The surface covered by this 63-residue minibinder lay on a uracil-DNA glycosylase-like domain-containing protein from Lactobacillales. It comprised a strand, an adjoining loop and a helical stretch near the C-terminus, where hydrophobic side chains sat among glutamates. No binder was made or tested; all structures and outcomes were computed.

Target sequence: MKSGLEPIYDENTKILILGSAPSEKSLELQQYYANKGNQFWKIISESLNTIDPIDYEKRLELLVQNQIGLWDIYSHFDRIGSLDSNFKQTKLNDFDTLLSTASIKLIIANGDKSYQEVLKSTIFEHLTVIKCLSTSGANNGKAQERKIEWNEALQLPFLRE

Starting binder: MNTLTVRKGKDYLILTKDYEEKTATAEFMVNGKKFVYDFTFSDQQDLFDKAEELKKKAKRLAA

A model of the two together, with the target as the first chain:
């Protein structure tokens, strides 16, 4: 069973972006969204009206400065390849420390697998959740629709109760 | 046509919009009651401002 990546956040983080589990390339490099076809960093930079710094540490700095955190839903997983449909066994991350450290206002689920897990969990029941089309290269045929979804999710003023 | 779905517990907003035609439909679920509003907007900020105002209206009517 493979282990996921550590979360990226600080006490000022307000938006938590959740994928399901890292790709094989992301595990190899120990970097979020490192697979060549994945458009996450391009989409985030465009939505924040900035140029992708390319350097991974600068990418993380960009997110944290904009109050955006990263994690995945699964702490441990057994998957054939990198497709979300191929999970065999999974274990969820423990979100208690993150949620007690940062006042998260919005969960953005990067793809449907993460979204469905968030909806099933009582931990996130009180949080606002938006699903965005996965930044995976498999969805590059819907690039404009995806860009609009991510931009809206990142720019939406939080609708309060 | 583009659709944004925002959820919080059993409540939700489904915001369907067309940036070319500048038309939108907001479907709210608030306290088990559904509200549907059709409206127009000038830009993304106006879209979000109008959606927020309609959310407040739906919450008052659902109270």
């Amino acid at each position: 069973m493979k282990s996921g990546l550590e979360p990226i956040y600080d006490e000022n983080t307000k938006i938590l972006i959740l994928g399901s589990a890292p790709s094989e390339k992301s595990l190899e490099l120990q970097q979020y969204y490192a697979n060549k076809g994945n458009q996450f960093w391009k989409i985030i930079s465009e939505s924040l009206n900035t140029i992708d710094p390319i350097d991974y540490e600068k990418r993380l700095e960009l997110l944290v400065q904009n109050q955006i955190g990263l994690w995945d839903i699964y702490s441990h997983f057994d998957r054939i390849g990198s497709l979300d449909s191929n999970f065999k066994q999974t274990k969820l991350n423990d979100f208690d420390t993150l949620l007690s450290t940062a006042s998260i206002k919005l969960i953005i689920a990067n793809g449907d697998k993460s979204y469905q897990e968030v909806l099933k969990s009582t931990i996130f029941e009180h949080l606002t959740v938006i699903k965005c089309l996965s930044t995976s290269g498999a969805n590059n045929g819907k690039a404009q629709e995806r860009k609009i979804e991510w931009n809206e999710a990142l720019q939406l003023p939080f609708l309060r109760e | 046509m583009n659709t944004l779905t925002v959820r919080k517990g059993k409540d939700y907003l489904i915001l369907t919009k067309d940036y070319e035609e500048k038309t939108a439909t907001a479907e709210f679920m608030v306290n088990g009651k559904k509200f549907v509003y059709d409206f127009t907007f000038s830009d993304q900020q106006d879209l979000f401002d109008k959606a927020e105002e309609l959310k407040k209206k739906a919450k008052r009517l659902a109270a």

Residues numbered above 100 belong to the target, the others to the binder. Initially, the binder's first strand ran along the target's strand, with V6 on I130 and a backbone hydrogen bond between R7 and V129. K17 and Y19 engaged E152, while the binder's helix placed F48 against E152, Q155, L156 and P157. Each mutant was built on the best design so far, called the template.

The first mutant, with V to A at position 6, Q to R at 44 and E to F at 52, was predicted to reduce affinity. A6 still touched I130, R44 kept the hydrogen bond to N151, and F52 only grazed E161. Alanine may have covered I130 less fully. The starting design remained the template.

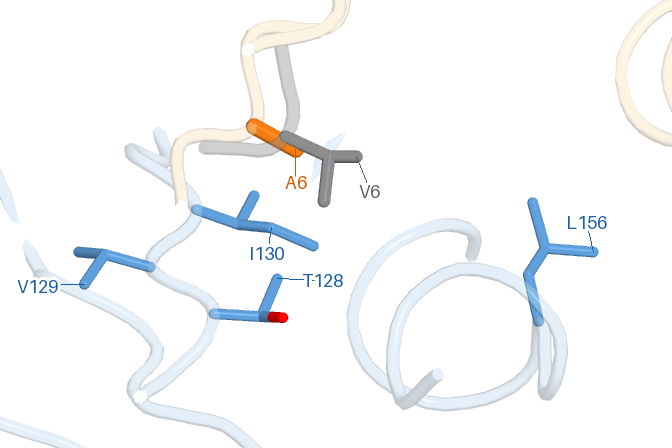
V to A at position 6 near target T128, V129, I130 and L156, with the old side chain gray, the new one orange and target residues blue. Here and below, any dashes link polar atoms that lie close in one sampled model; the text follows the consensus of the predictions, so the two can differ.

With E to D at position 52, L to Y at 54 and K to R at 55, predicted recognition improved. Helix positions 52 and 55, previously at the margin, now lay against F158, and R55 formed a salt bridge with E161, perhaps offsetting the like charge of nearby D52. Y54 made no lasting contact, but L4 gained I130 and L13 gained F158. This mutant became the template.

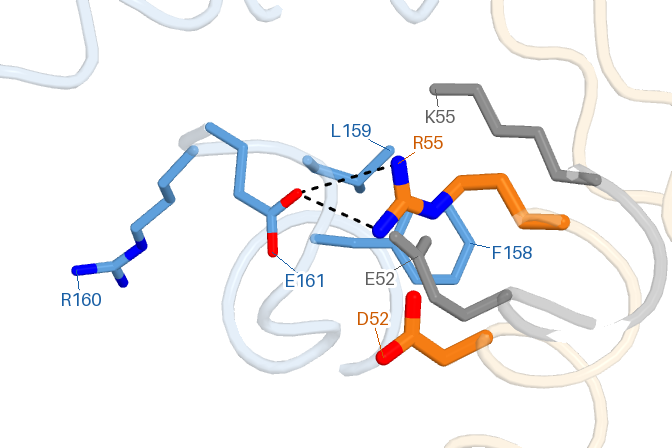
K to R at position 55 and E to D at 52, beside target F158 and E161.

Swapping in N to Q at position 2, L to M at 4 and Y to R at 19 left a much weaker predicted binder. Q2 added a hydrogen bond to the E145 backbone, and M4 reached L156 as well as I130. However, R19 rested on I148 without tyrosine's hydrogen bond to E152, a loss that may have outweighed those gains.

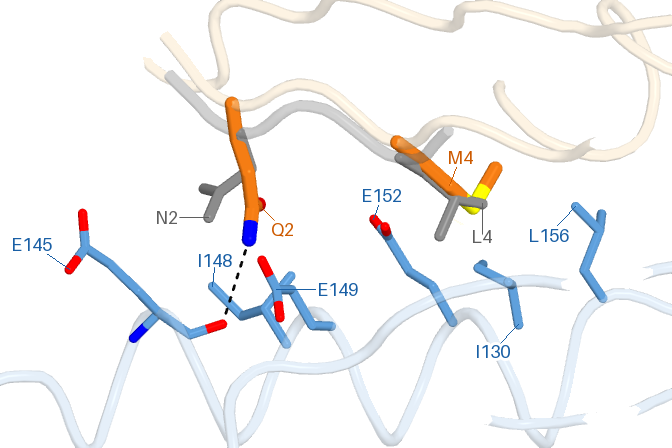
L to M at position 4 and N to Q at 2, near target I130, E145, I148 and L156.

The mutant with K to R at position 8, Y to S at 19 and D to R at 52 was modelled to bind far less tightly. It could not be placed reliably on the target. In the template, K8 lay across H126, L127 and T128, and Y19 reached E152, a distance serine probably could not span.

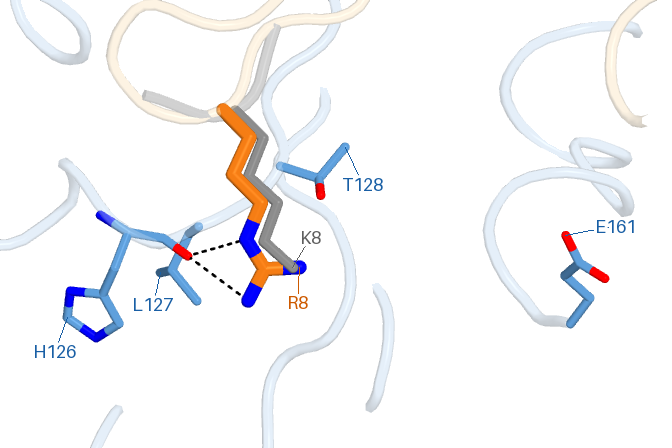
K to R at position 8, near target H126, L127 and T128.

Together, L to A at position 4, K to G at 8 and D to E at 52 made the predicted interaction much weaker. No dependable complex emerged. Alanine and glycine removed most of the carbon that had covered I130 and the H126 to T128 stretch, plausibly loosening the first strand.

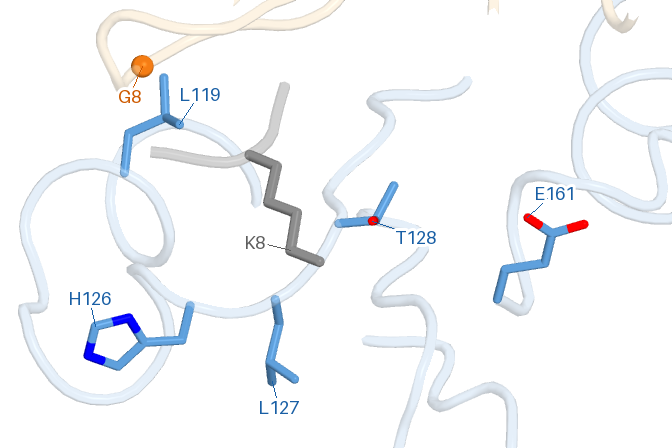
K to G at position 8, laid onto the template's pose near target H126, L127 and T128.

Substituting K to N at position 8, L to R at 47 and R to W at 55 was predicted to reduce affinity sharply. The binding arrangement was uncertain. L47 had only brushed E152, but asparagine lacked K8's reach, and tryptophan could not reproduce R55's salt bridge with E161.

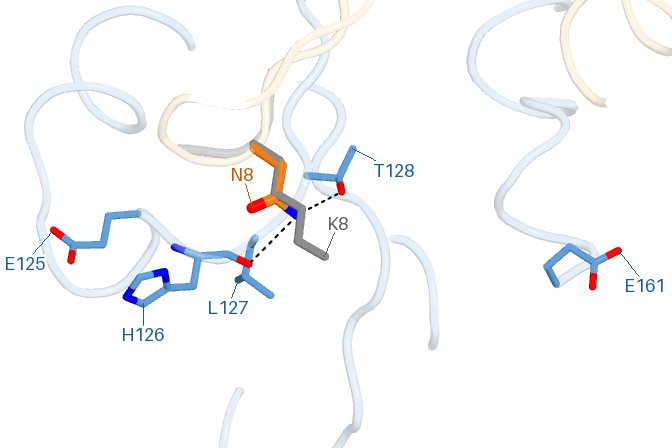
K to N at position 8, near target H126, L127 and T128.

With V to I at position 6, D to L at 52 and R to K at 55, computed recognition was far poorer. I6 kept I130 but traded L159 for L156, while L52 touched F158 and E161. K55 lost its hold on both, so charge alone did not secure the salt bridge. L13 also left F158, K8 left T128, and F48 left Q155.

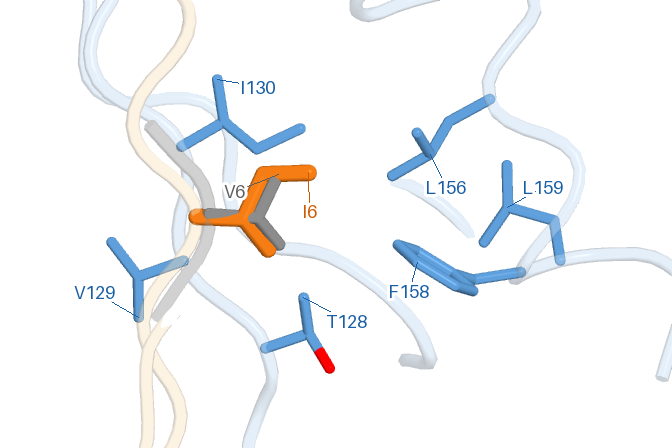
V to I at position 6, near target I130, L156 and L159.

Introducing T to K at position 5, K to L at 8 and F to M at 48 gave a much weaker predicted binder. The binder shifted: K5 stayed peripheral, L8 lay on T128 and F158, and M48 touched P157 in place of E152, Q155 and L156. R7 gained a hydrogen bond to the F124 backbone, but G9 lost its backbone bond with E125. Flexible methionine may have positioned the helix less well than a flat ring.

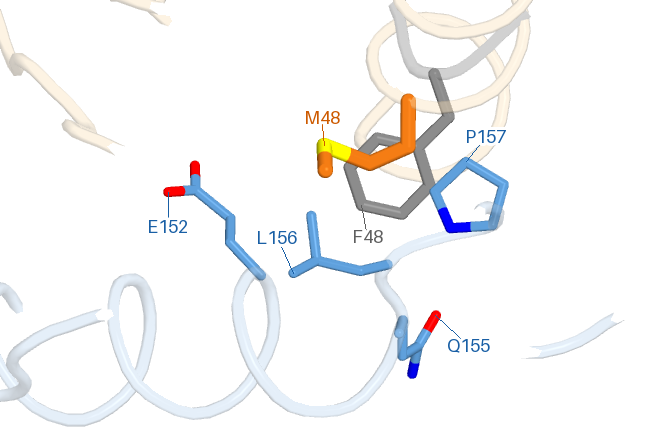
F to M at position 48, near target E152, Q155, L156 and P157.

The complex carrying L to I at position 13, K to I at 17 and R to T at 55 was expected to be far less tight. Its geometry could not be established. The latter two substitutions removed the positive partners of E152 and E161, a likely cost on this acidic surface.

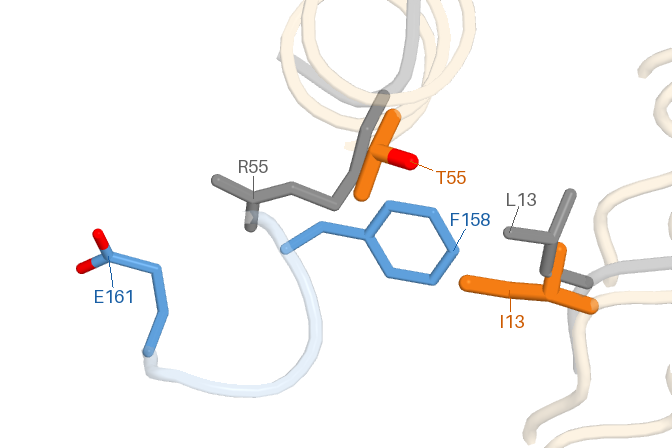
R to T at position 55 and L to I at 13, near target F158 and E161.

Relative to the template, E to K at position 20, A to G at 24 and D to N at 43 made the predicted interaction stronger. These loop and third-strand positions had no persistent target contact before or after, so contacts did not explain the result. A more positive overall charge may have suited the target's glutamates. This mutant became the template.

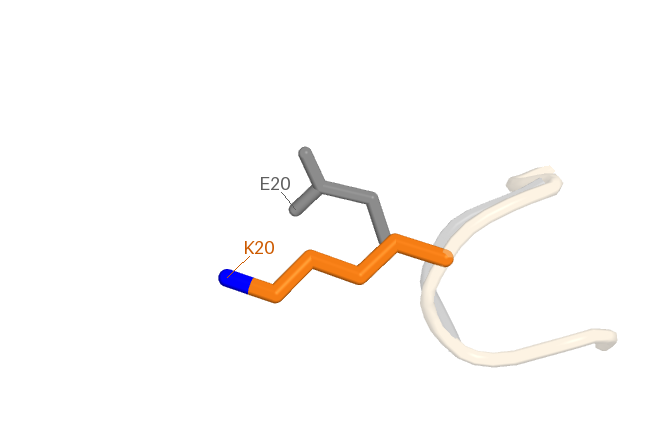
E to K at position 20, with no target residue close enough to be drawn.

Combining K to R at position 8, F to I at 48 and R to K at 55 was predicted to lower affinity greatly. R8 gained a hydrogen bond to T128 but lost H126, and this time K55 kept both F158 and the E161 salt bridge. I48 retained only L156, suggesting that a branched aliphatic side chain could not match the ring's coverage.

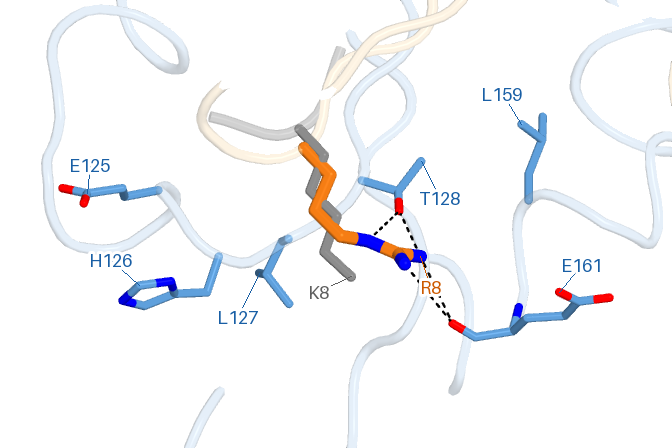
K to R at position 8, near target H126, L127 and T128.

In the mutant with R to M at position 7, K to M at 8 and D to L at 52, predicted recognition was much poorer. M7 preserved the contacts with L119 and V129, and L52 stayed on F158. M8, however, held only T128, while G9 lost its bond to E125, L4 left I130 and A51 left F158. The first strand appeared less securely seated.

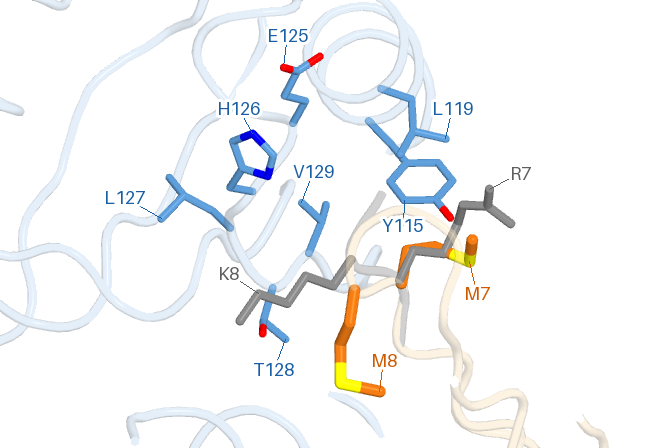
R to M at position 7 and K to M at 8, near target L119, H126, T128 and V129.

Swapping in L to I at position 13, Q to D at 44 and F to I at 48 left a far weaker binder in the model. I13 still met F158, but I48 again kept only L156. D44 lost the hydrogen bond to N151, perhaps because aspartate was too short or unwelcome near E152.

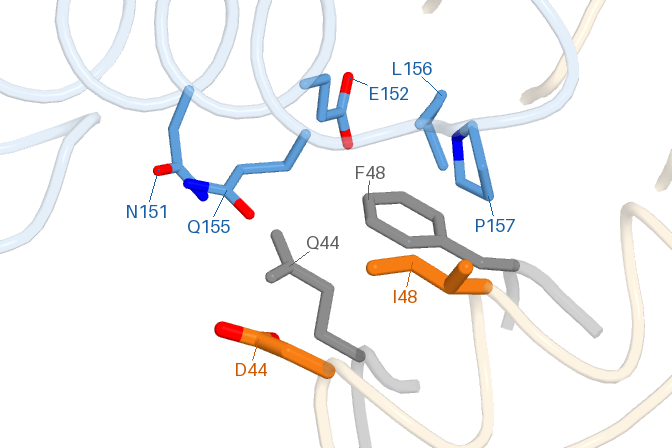
F to I at position 48 and Q to D at 44, near target N151, E152 and L156.

The mutant with N to Q at position 2, L to N at 4 and F to W at 48 was computed to bind much less tightly. Q2 moved from I148 to E145, and N4 left I130. W48 gained F158 but lost Q155 and P157. Both N4 and W48 hydrogen-bonded to E152, which apparently did not repay the lost packing.

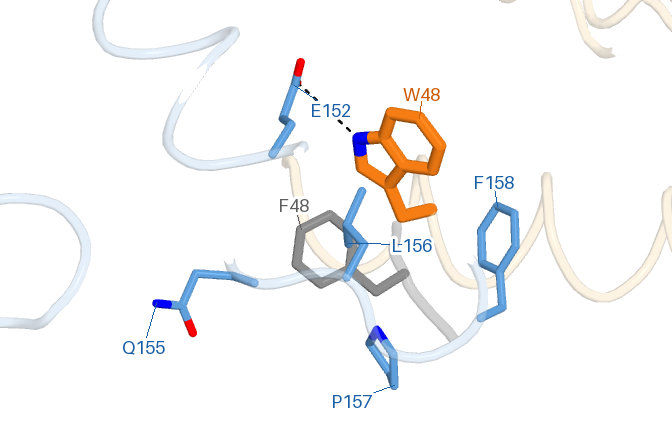
F to W at position 48, near target E152, Q155, L156, P157 and F158.

Changing N to D at position 2, L to I at 13 and F to N at 48 made the predicted interaction far weaker. The model gave no trustworthy placement. Small, polar asparagine was probably a poor cover for L156 and P157, and D2 added negative charge near an acidic helix.

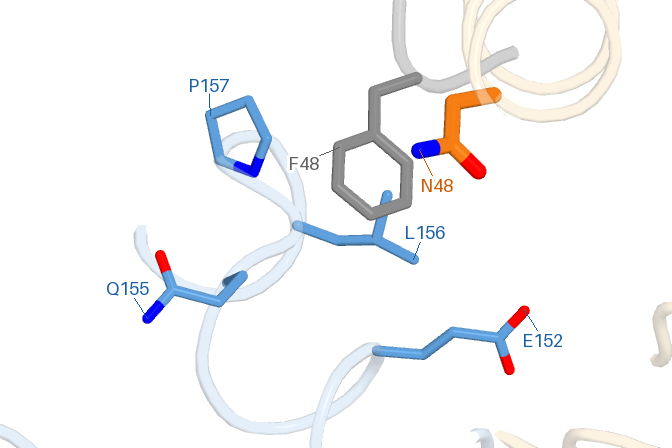
F to N at position 48, near target E152, Q155, L156 and P157.

The substitutions R to L at position 7, Q to Y at 44 and A to Y at 51 were predicted to cut affinity severely. How this mutant sat remained unresolved. R7 had lain on L119, Q44 had bonded to N151, and A51 had fitted against F158, where tyrosine may have been too bulky.

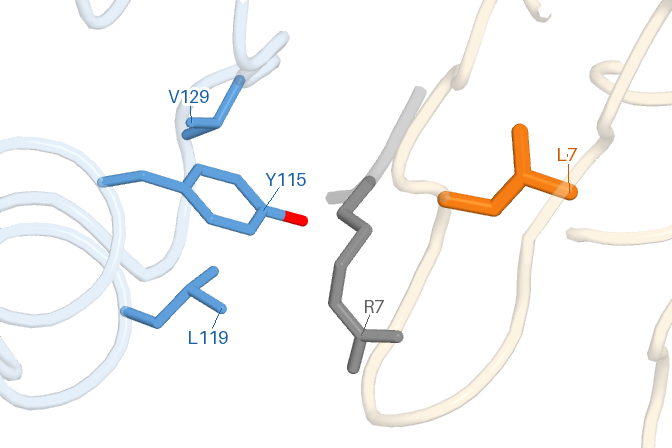
R to L at position 7, laid onto the template's pose near target Y115, L119 and V129.

With G to S at position 9, L to A at 13 and D to F at 52, modelled recognition was far poorer. S9 kept the backbone bond with E125, and F52 touched F158. Yet A13 no longer reached F158, and A51 lost it too, suggesting that one new ring could not replace the surrounding enclosure.

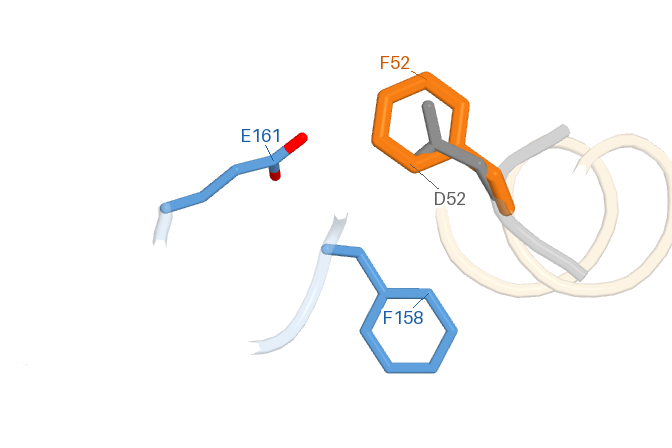
D to F at position 52, beside target F158 and E161.

Introducing T to L at position 3, L to D at 4 and K to P at 17 yielded a much weaker predicted binder. No reliable complex was found. T3 had been peripheral, but aspartate replaced the hydrophobic partner of I130 with a charge. Proline removed the E152 salt bridge and may have distorted the second strand.

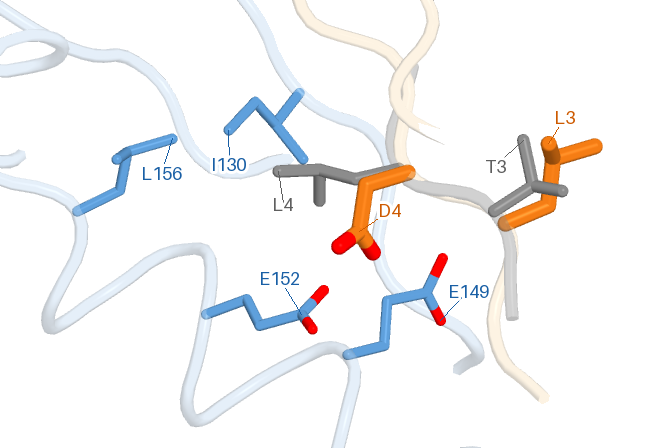
L to D at position 4 and T to L at 3, laid onto the template's pose near target I130, E149 and E152.

The mutant with R to K at position 7, D to E at 52 and R to P at 55 was expected to bind far less tightly. K7 kept arginine's contacts, but E52 left F158 and only skimmed E161. P55 engaged neither and may also have disturbed the helix.

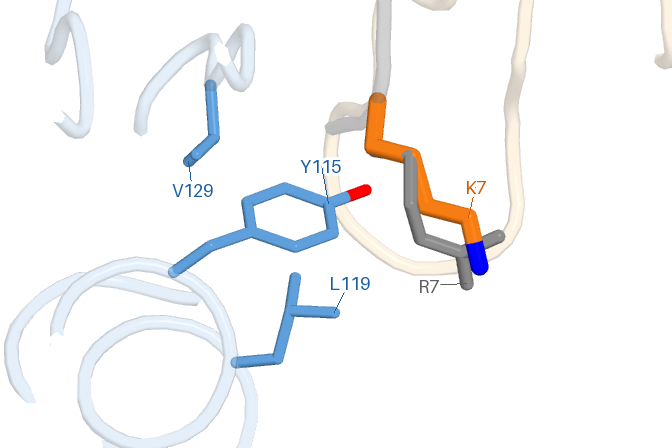
R to K at position 7, near target Y115, L119 and V129.

The best design was therefore the tenth mutant, predicted to bind far better than the start, with a confidently modelled interface. It carried forward K20, G24, N43, D52, Y54 and R55.

Final binder: MNTLTVRKGKDYLILTKDYKEKTGTAEFMVNGKKFVYDFTFSNQQDLFDKADEYRKKAKRLAA

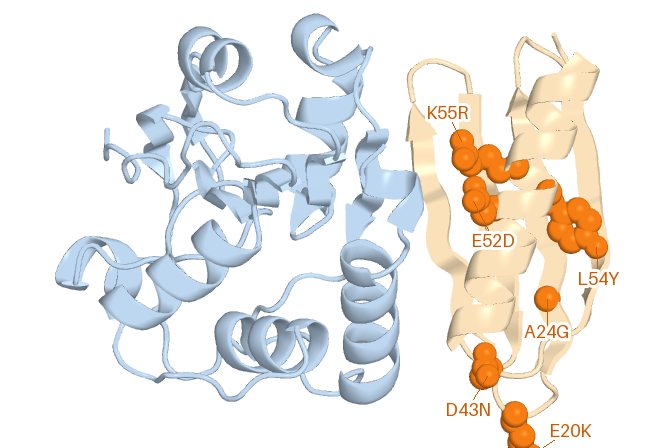
The final complex, with the target pale blue, the binder pale orange and side chains differing from the start as orange spheres.

Because substitutions always came in groups, individual preferences remained inferences. The predictions favored a first strand held by backbone bonds from R7 to V129 and G9 to E125, with hydrophobic L4 and V6 on I130 and the long K8 across H126 to T128. They favored phenylalanine at position 48 against L156 and its neighbors, and F158 enclosed by L13, a small A51, D52 and R55. Polar partners completed the interface: K17 and Y19 for E152, Q44 for N151, and R55 for E161, possibly helped by less negative charge elsewhere. The changes to avoid were replacing K8 or F48, putting small or polar residues against I130, uncovering F158, removing the salt bridges, and placing proline in a strand or helix.